The binder covers a surface made of helices and loops on a bacterial probable Fe(2+)-trafficking protein. Nothing here is measured in a lab: the structures are predicted, and every outcome is judged by computation.

Target sequence: MANESCDPKPEPAQSEPVKPGTRMVKCVKLGKELPGLDRIPWQGELGKRVYESVSKDAWKLWLEYSKMIMNEYRLNPLDPNSQKIMGEQMEQFFFGEGAKLPEGYVPPKAKG

Starting design, a 76-residue minibinder: SRKERVEAELMRIRAIILEKAREAKKKGWTMDEVLELVEPYIQKRRRIYRENGLSYKKFKAFLEMTILMIAIILSQ

Predicted complex (target, then binder):
């Protein structure tokens, strides 16, 4: 009887124990009550919505997704269009039907 | 030209901020600690915007993207 299997090592979730008094949010991305963010993460109304309804765990998923977008499309962080694009992607990621890479993304034209 | 020198200085400041964030990640610093560390560079960039007539809206866009990039660095 030979019965070895690769035990899949669970990826350590970025889960830390919930500390008493931690602000909890009903996370719109993960569908359950989880610890919320420590600060408003974006300016304007979008940042307030994210602060009120997105968990730290969901935020980490967004960070991985946003990294992929910036790497794959070579976004220029100094370009105001990059900030606008990332804000639109953030809103779609948390509050839209689902997160998708922008299929019709057109790089901003350089000004001057 | 002066425009080119201003742009080079702005790019240098951004590079310093991100380099310090990478160093801070190795030390296990929090986002708050990194933001405090880089605050003088952010203020220097703000001053350059004011002195050269660059818009405050563009400065805020830079700041939001920079904070996002720092968060990405620290999350790795």
């Amino acid at each position: 009887m030979a019965n070895e299997s690769c035990d899949p090592k669970p990826e350590p979730a970025q889960s830390e124990p919930v500390k008493p008094g931690t602000r909890m949010v009903k996370c719109v991305k993960l569908g359950k009550e989880l610890p919320g963010l420590d600060r408003i993460p974006w300016q304007g109304e979008l940042g307030k919505r994210v602060y009120e309804s997105v968990s730290k765990d969901a935020w980490k998923l967004w960070l991985e997704y946003s990294k992929m977008i910036m790497n794959e499309y070579r976004l220029n962080p100094l370009d105001p269009n990059s900030q606008k694009i990332m804000g639109e992607q953030m809103e779609q990621f948390f509050f839209g039907e689902g997160a998708k890479l922008p299929e019709g993304y057109v790089p901003p034209k350089a000004k001057g | 030209s002066r425009k080119e020198r201003v742009e080079a200085e702005l790019m240098r400041i951004r590079a310093i901020i991100l380099e310090k964030a990478r160093e801070a990640k190795k030390k296990g610093w929090t986002m708050d600690e990194v933001l405090e560390l880089v605050e003088p560079y952010i203020q220097k960039r703000r001053r350059i915007y004011r002195e050269n007539g660059l818009s405050y809206k563009k400065f805020k866009a830079f700041l939001e993207m920079t904070i996002l990039m720092i968060a990405i660095i620290l999350s790795q």

The target's helices contribute Leu63, Lys67, Met70, Ser82, Gln83 and Met86 to this surface, while its loops supply Arg39, Trp42, Gln43, Pro77 and Leu78. Each round makes substitutions in the working design, the best binder so far, and is compared with it.

Q: What does K60T/Q76E do to the starting design?

A: K60T/Q76E is predicted to strengthen binding. At the binder's tail, Gln76 only grazes target Lys67, whereas Glu76 forms a salt bridge with it, despite the like charge of target Glu64 nearby. In binder helix 3, Thr60 keeps little of the contact Lys60 makes with target Gln43. The new charge pair plausibly explains the gain, although neither substitution is tested alone. Both enter the working design.

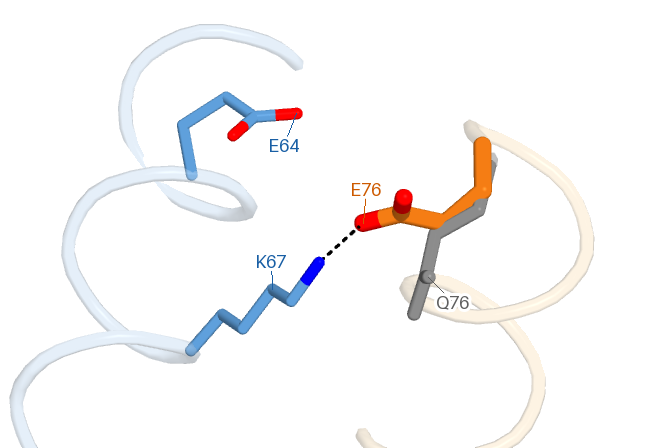
Q76E beside target Glu64 and Lys67, with the old side chain gray, the new one orange and target residues blue. Throughout, dashed lines are the polar contacts of just the one model drawn; the text follows the consensus of the predictions, so the two can differ.

Q: How does A71M/S75Y fare?

A: A71M/S75Y comes out far behind in the prediction and is dropped. Late in helix 3, binder Ala71 rests against target Leu63, which Ser75 just brushes. The variant cannot be placed reliably, perhaps because there is too little room here for two larger side chains.

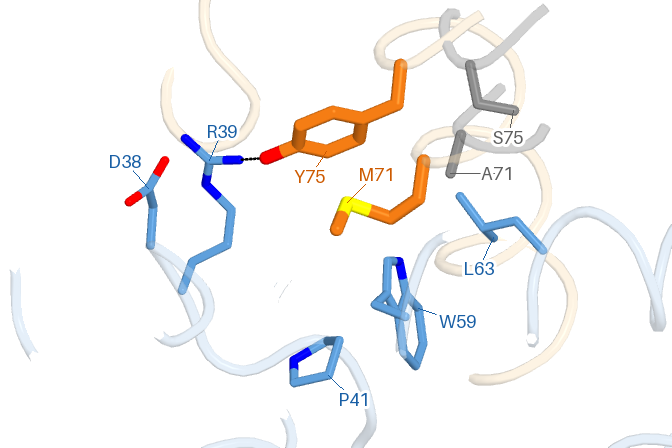
A71M/S75Y with target Arg39, Trp59 and Leu63.

Q: What is the effect of K58A/M69V?

A: K58A/M69V is far superior by the score, and both helix 3 substitutions are kept. Ala58 largely gives up the contact of Lys58 with target Pro80, while Val69 meets target Met70 as the methionine does. In helix 1, binder Glu7 and Met11 gain contacts with target Leu78 and Pro77, respectively. The shorter side chains may let the binder settle against that loop, but their shares cannot be separated.

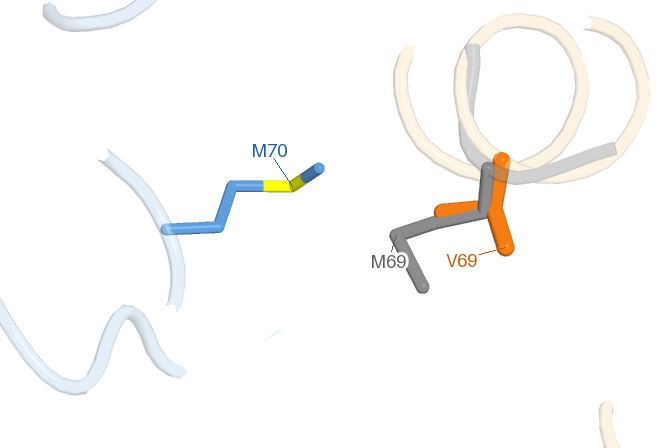
M69V next to target Met70.

Q: Does E7D/I72A help or hurt?

A: E7D/I72A is predicted to be very harmful and is discarded. Glu7 in the working design lies against target Leu78, and Ile72 in helix 3 spans target Leu63 and Lys67. With both shortened, no dependable binding arrangement emerges. Losing isoleucine's hydrophobic bulk is a plausible cause, though the aspartate may contribute.

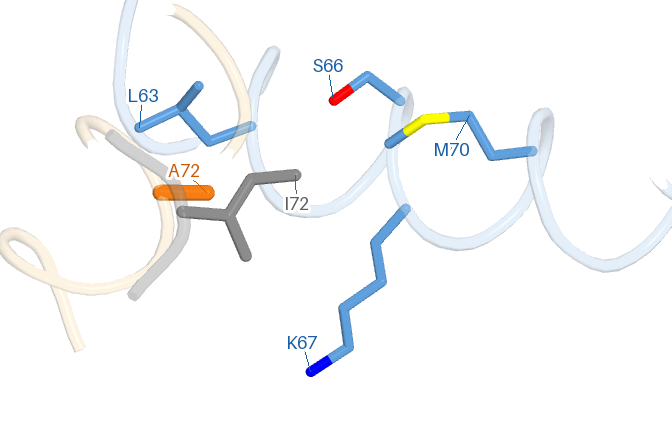
I72A overlaid on the earlier pose, near target Leu63, Lys67 and Met70.

Q: What happens with M31V/M65S?

A: M31V/M65S is predicted to weaken binding greatly, so the working design stands. Binder Met31, in helix 2, only skims target Arg39, but Met65, in helix 3, nestles among target Ser82, Gln83 and Met86. The variant's placement is uncertain. A small, polar serine probably cannot fill the space that methionine occupies.

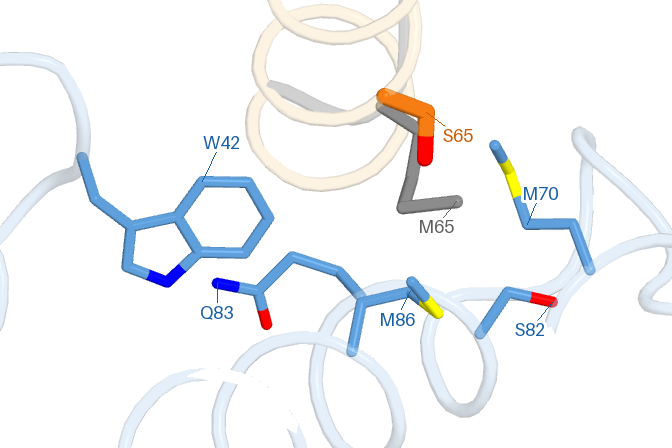
M65S superimposed on the earlier pose, with target Ser82, Gln83 and Met86.

Q: How does E64L/V69W compare with the working design?

A: E64L/V69W is far inferior by the score and is set aside. Binder Glu64, in helix 3, lies against target Trp42, Gln43 and Gln83, hydrogen bonding to the Gln43 backbone and to Gln83. Leucine's side chain cannot make such bonds, and tryptophan adds considerable bulk where Val69 meets target Met70. Either could explain why the variant finds no convincing fit.

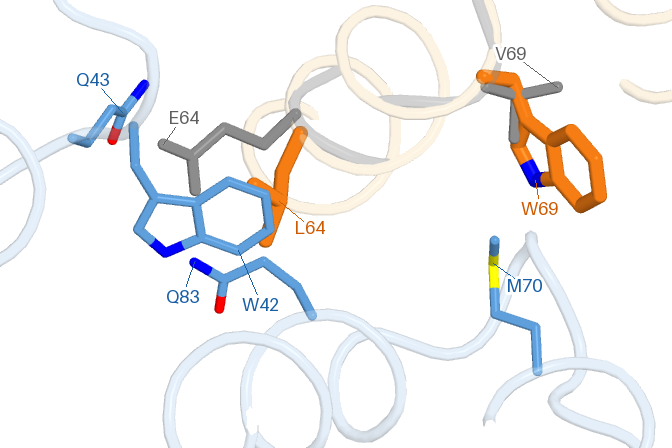
E64L/V69W laid over the earlier pose, with target Trp42, Gln43, Met70 and Gln83.

Q: What does the prediction make of E64Q/M65I?

A: E64Q/M65I comes out behind and is not kept. Binder Gln64 retains the packing and the bond to the target's Gln43 backbone, but loses the bond to Gln83. Ile65 touches the same residues as Met65. Elsewhere, binder Leu68 gains target Met70, while binder Phe62 loses target Leu78. The missing hydrogen bond or a shift around the branched isoleucine may be responsible.

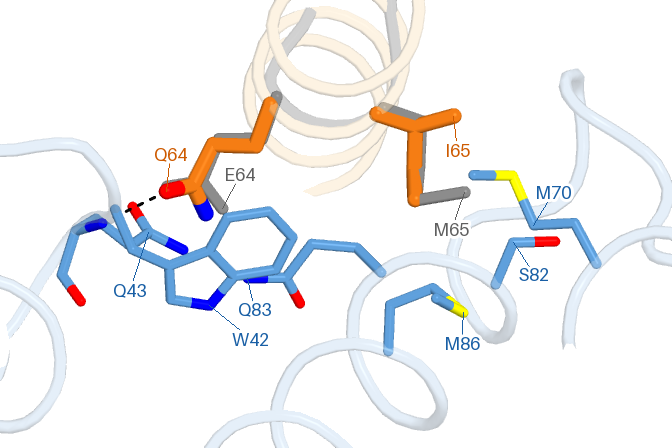
E64Q/M65I among target Trp42, Gln43, Ser82, Gln83 and Met86.

Q: What follows from T60N/I72Y?

A: T60N/I72Y is predicted to weaken binding sharply and is rejected. Binder Thr60 hardly reaches target Gln43, whereas Ile72 sits against target Leu63 and Lys67. The variant yields no trustworthy complex. Together with the alanine round, this suggests that position 72 suits a medium aliphatic side chain, though each round includes another substitution.

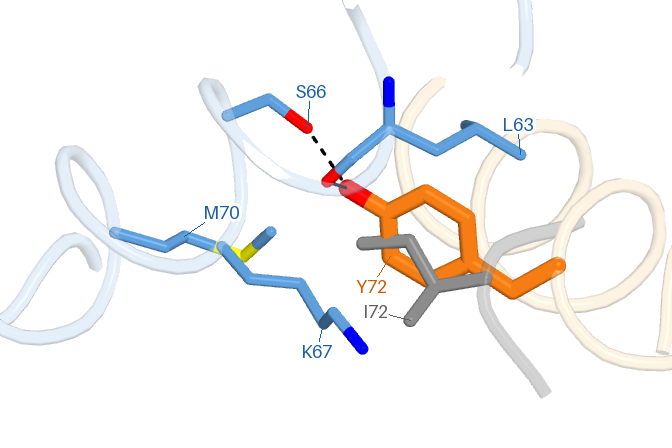
I72Y beside target Leu63, Ser66, Lys67 and Met70.

Q: How does I48V/V69R turn out?

A: I48V/V69R is predicted to be helpful, and both substitutions join the working design. Binder position 48, in helix 2, has no consistent contact with the target before or after. Arg69 leans on target Met70 as Val69 does, something arginine's long hydrocarbon stem allows. The contacts do not explain the gain.

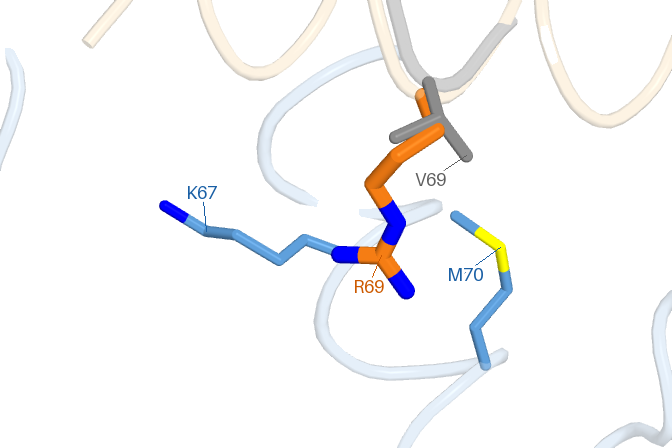
V69R with target Lys67 and Met70.

Q: What does F62M/M65S do?

A: F62M/M65S falls far behind in the prediction and is dropped. In helix 3, binder Phe62 covers target Pro77 and Leu78, while Met65 meets target Ser82, Gln83 and Met86. The variant has no well-defined position on the target. A second large loss involving M65S points toward the serine, although removing the aromatic ring could also matter.

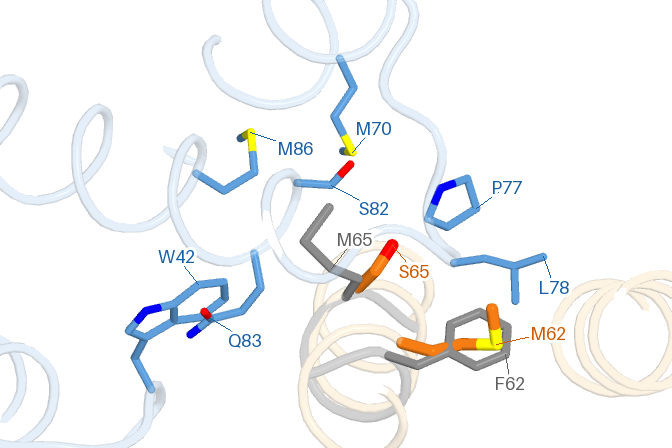
F62M/M65S overlaid on the earlier pose, with target Pro77, Leu78, Gln83 and Met86.

Q: What is expected of M65D/R69F?

A: M65D/R69F is predicted to be very harmful, leaving the working design unchanged. The modelled complex is too uncertain to give new contacts. Aspartate would put a short, charged group where Met65 lies against target Met86, probably at the cost of stripping water from that charge. The effect of Phe69 beside target Met70 cannot be separated from this.

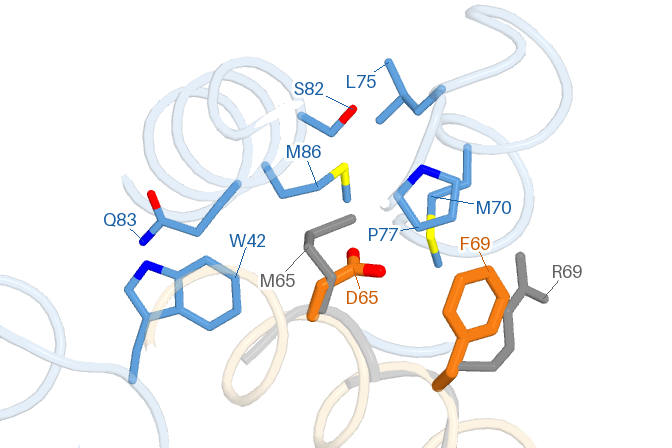
M65D/R69F superimposed on the earlier pose, with target Met70, Ser82, Gln83 and Met86.

Q: Does E7M/E64F help or hurt?

A: By the score, E7M/E64F is far inferior, and it is not adopted. It replaces binder Glu7, beside target Leu78, and binder Glu64, which hydrogen bonds to target Gln43 and Gln83. No reliable placement results. As with leucine, a nonpolar side chain at position 64 probably leaves those polar groups without a partner.

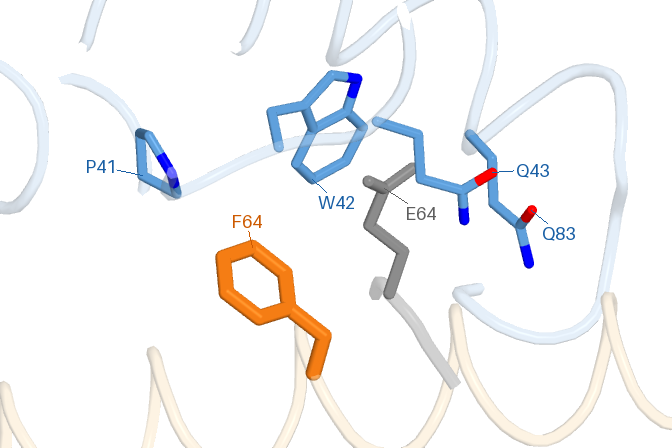
E64F near target Trp42, Gln43 and Gln83.

Q: How does A61Y/S75I fare?

A: A61Y/S75I is predicted to weaken binding greatly and is discarded. Binder Ala61, in helix 3, tucks against target Pro80 and Gln83, while Ser75 lightly touches target Lys60 and Leu63. Both replacements are larger, so crowding is possible, but the variant's fit is too uncertain to show where.

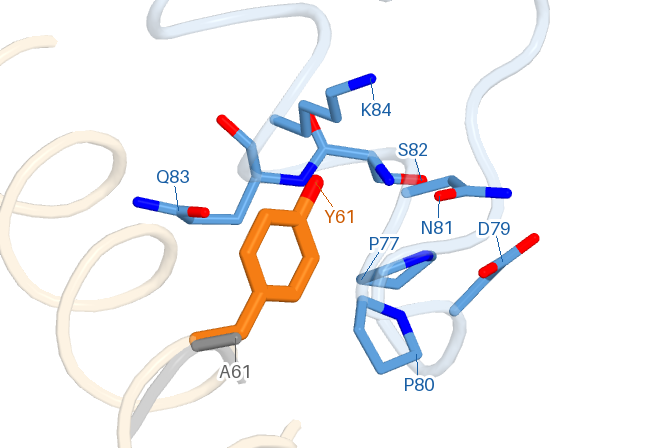
A61Y laid over the earlier pose, near target Pro80, Ser82 and Gln83.

Q: What is the effect of A58M/L68F?

A: A58M/L68F comes out far behind in the prediction and is set aside. Binder Ala58 scarcely meets target Pro80, but Leu68, in helix 3, occupies a hydrophobic patch formed by target Trp42, Met70 and Met86. The variant lacks a credible bound arrangement. Phenylalanine is also hydrophobic, yet its rigid ring may be the wrong shape for this patch.

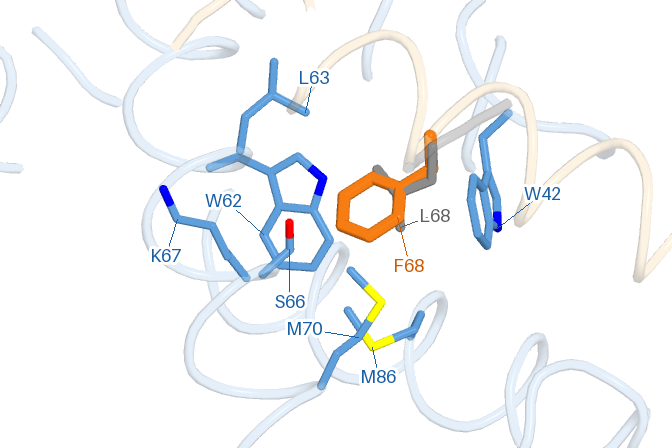
L68F overlaid on the earlier pose, among target Trp42, Met70 and Met86.

Q: What happens with A58M/E64S?

A: A58M/E64S is predicted to be harmful and is not kept. Binder Met58 now rests on target Pro80, and Ile72 gains target Met70. Ser64, however, retains only target Trp42, losing the hydrogen bonds to Gln43 and Gln83, which probably outweighs the added packing. Because this variant still takes a defined position with Met58, L68F looks the likelier source of trouble in the previous round.

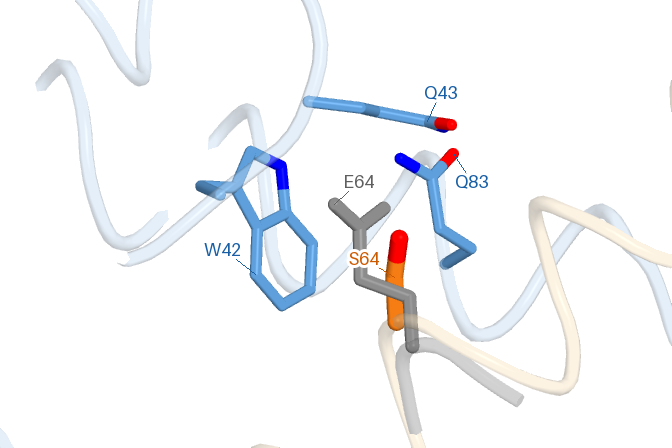
E64S with target Trp42, Gln43 and Gln83.

Q: How does L10Y/A61Y compare with the working design?

A: L10Y/A61Y is inferior by the score and is dropped. In helix 1, Tyr10 keeps leucine's contact with target Leu78. Tyr61 keeps target Pro80 and Gln83 and adds Gln43, while binder Phe62 trades target Pro77 for Asp79 and Pro80. A tyrosine can thus be accommodated at 61, but the added bulk may disturb the neighboring packing.

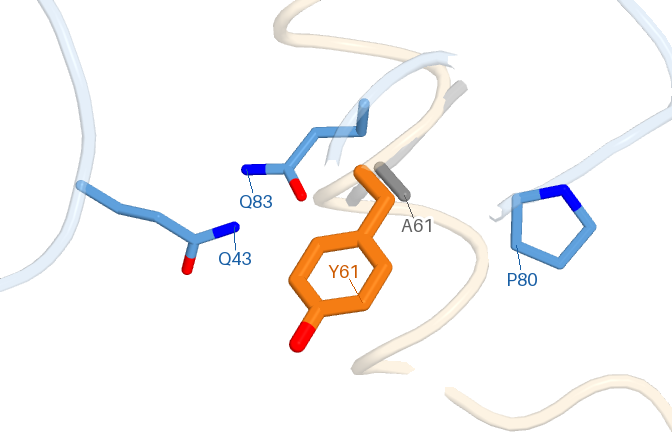
A61Y beside target Gln43, Pro80 and Gln83.

Q: What follows from M11E/D32E?

A: M11E/D32E is predicted to weaken binding severely and is rejected. Binder Met11 covers target Pro77 and Leu78, whereas Glu11 merely grazes Pro77. Binder Phe62 loses both loop residues too, although Ile72 gains target Met70. In helix 2, Glu32 keeps the charge of Asp32 but not its salt bridge to target Arg39. A charge beside the nonpolar loop and the broken bridge may both contribute.

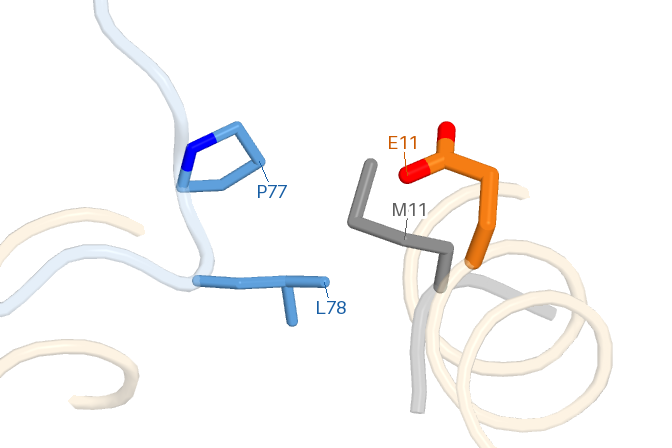
M11E next to target Pro77 and Leu78.

Q: What does E7D/A61G do?

A: E7D/A61G comes out behind in the prediction, so the working design stands. Binder Asp7 still reaches target Leu78. Gly61 loses alanine's packing against target Pro80 and Gln83, only brushing Gln43 and Gln83, and may also loosen the helix. This smaller loss suggests that I72A accounts for much of the large one seen with E7D/I72A.

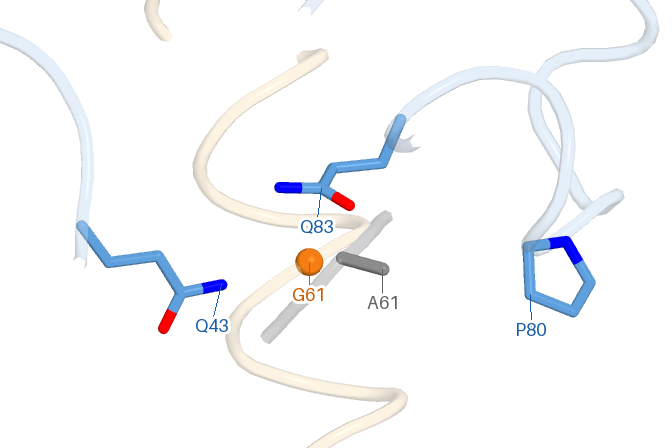
A61G with target Gln43, Pro80 and Gln83.

Q: How does Y49F/E76K turn out?

A: Y49F/E76K is predicted to be harmful and is not adopted. In helix 2, Phe49 loses the tyrosine's faint contact with target Leu78. Lys76 gives up the salt bridge to target Lys67, whose charge it now shares, and finds no lasting partner. This agrees with the first round in suggesting a preference for an acidic tail.

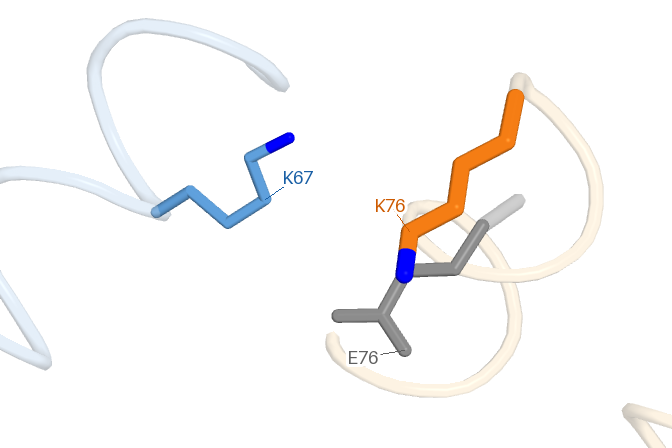
E76K beside target Lys67.

The best design overall carries I48V/K58A/K60T/M69R/Q76E. It comes out far ahead of the start in the prediction, with a confidently modelled interface.

Final sequence: SRKERVEAELMRIRAIILEKAREAKKKGWTMDEVLELVEPYIQKRRRVYRENGLSYKAFTAFLEMTILRIAIILSE

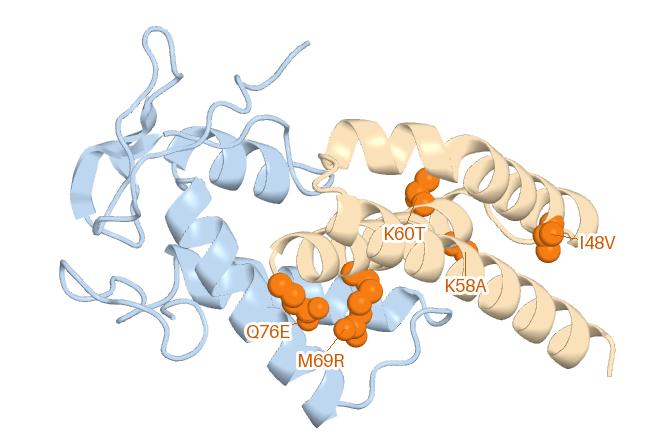
The whole final complex, with the target pale blue, the binder pale orange and side chains that differ from the start as orange spheres.

Because the substitutions come in pairs, preferences at single positions are inferences. The predictions favor an interface carried by binder helix 3, with closely fitted hydrophobic side chains: Met65 against target Ser82, Gln83 and Met86, Leu68 against target Trp42, Met70 and Met86, and Ile72 against target Leu63 and Lys67. Beside them, binder Glu64 supplies hydrogen bonds to target Gln43 and Gln83, and every variant replacing it falls behind. Alanine appears to suit binder positions 61 and 71.

Around this core, the predictions favor nonpolar cover for target Pro77 and Leu78 from binder Leu10, Met11 and Phe62. They also favor acidic partners for the target's positive charges, with binder Asp32 facing Arg39 and Glu76 facing Lys67. Smaller residues at binder positions 58 and 60 accompany gains, as does valine or arginine at 69.

On the same computed evidence, a binder should avoid short polar residues at 65, nonpolar ones at 64, aromatic rings at 68, 69 or 72, and added bulk at 61, 71 or 75. Trimming 61 to glycine or 72 to alanine is also disfavored, as is a negative charge at 11 or a positive one at 76.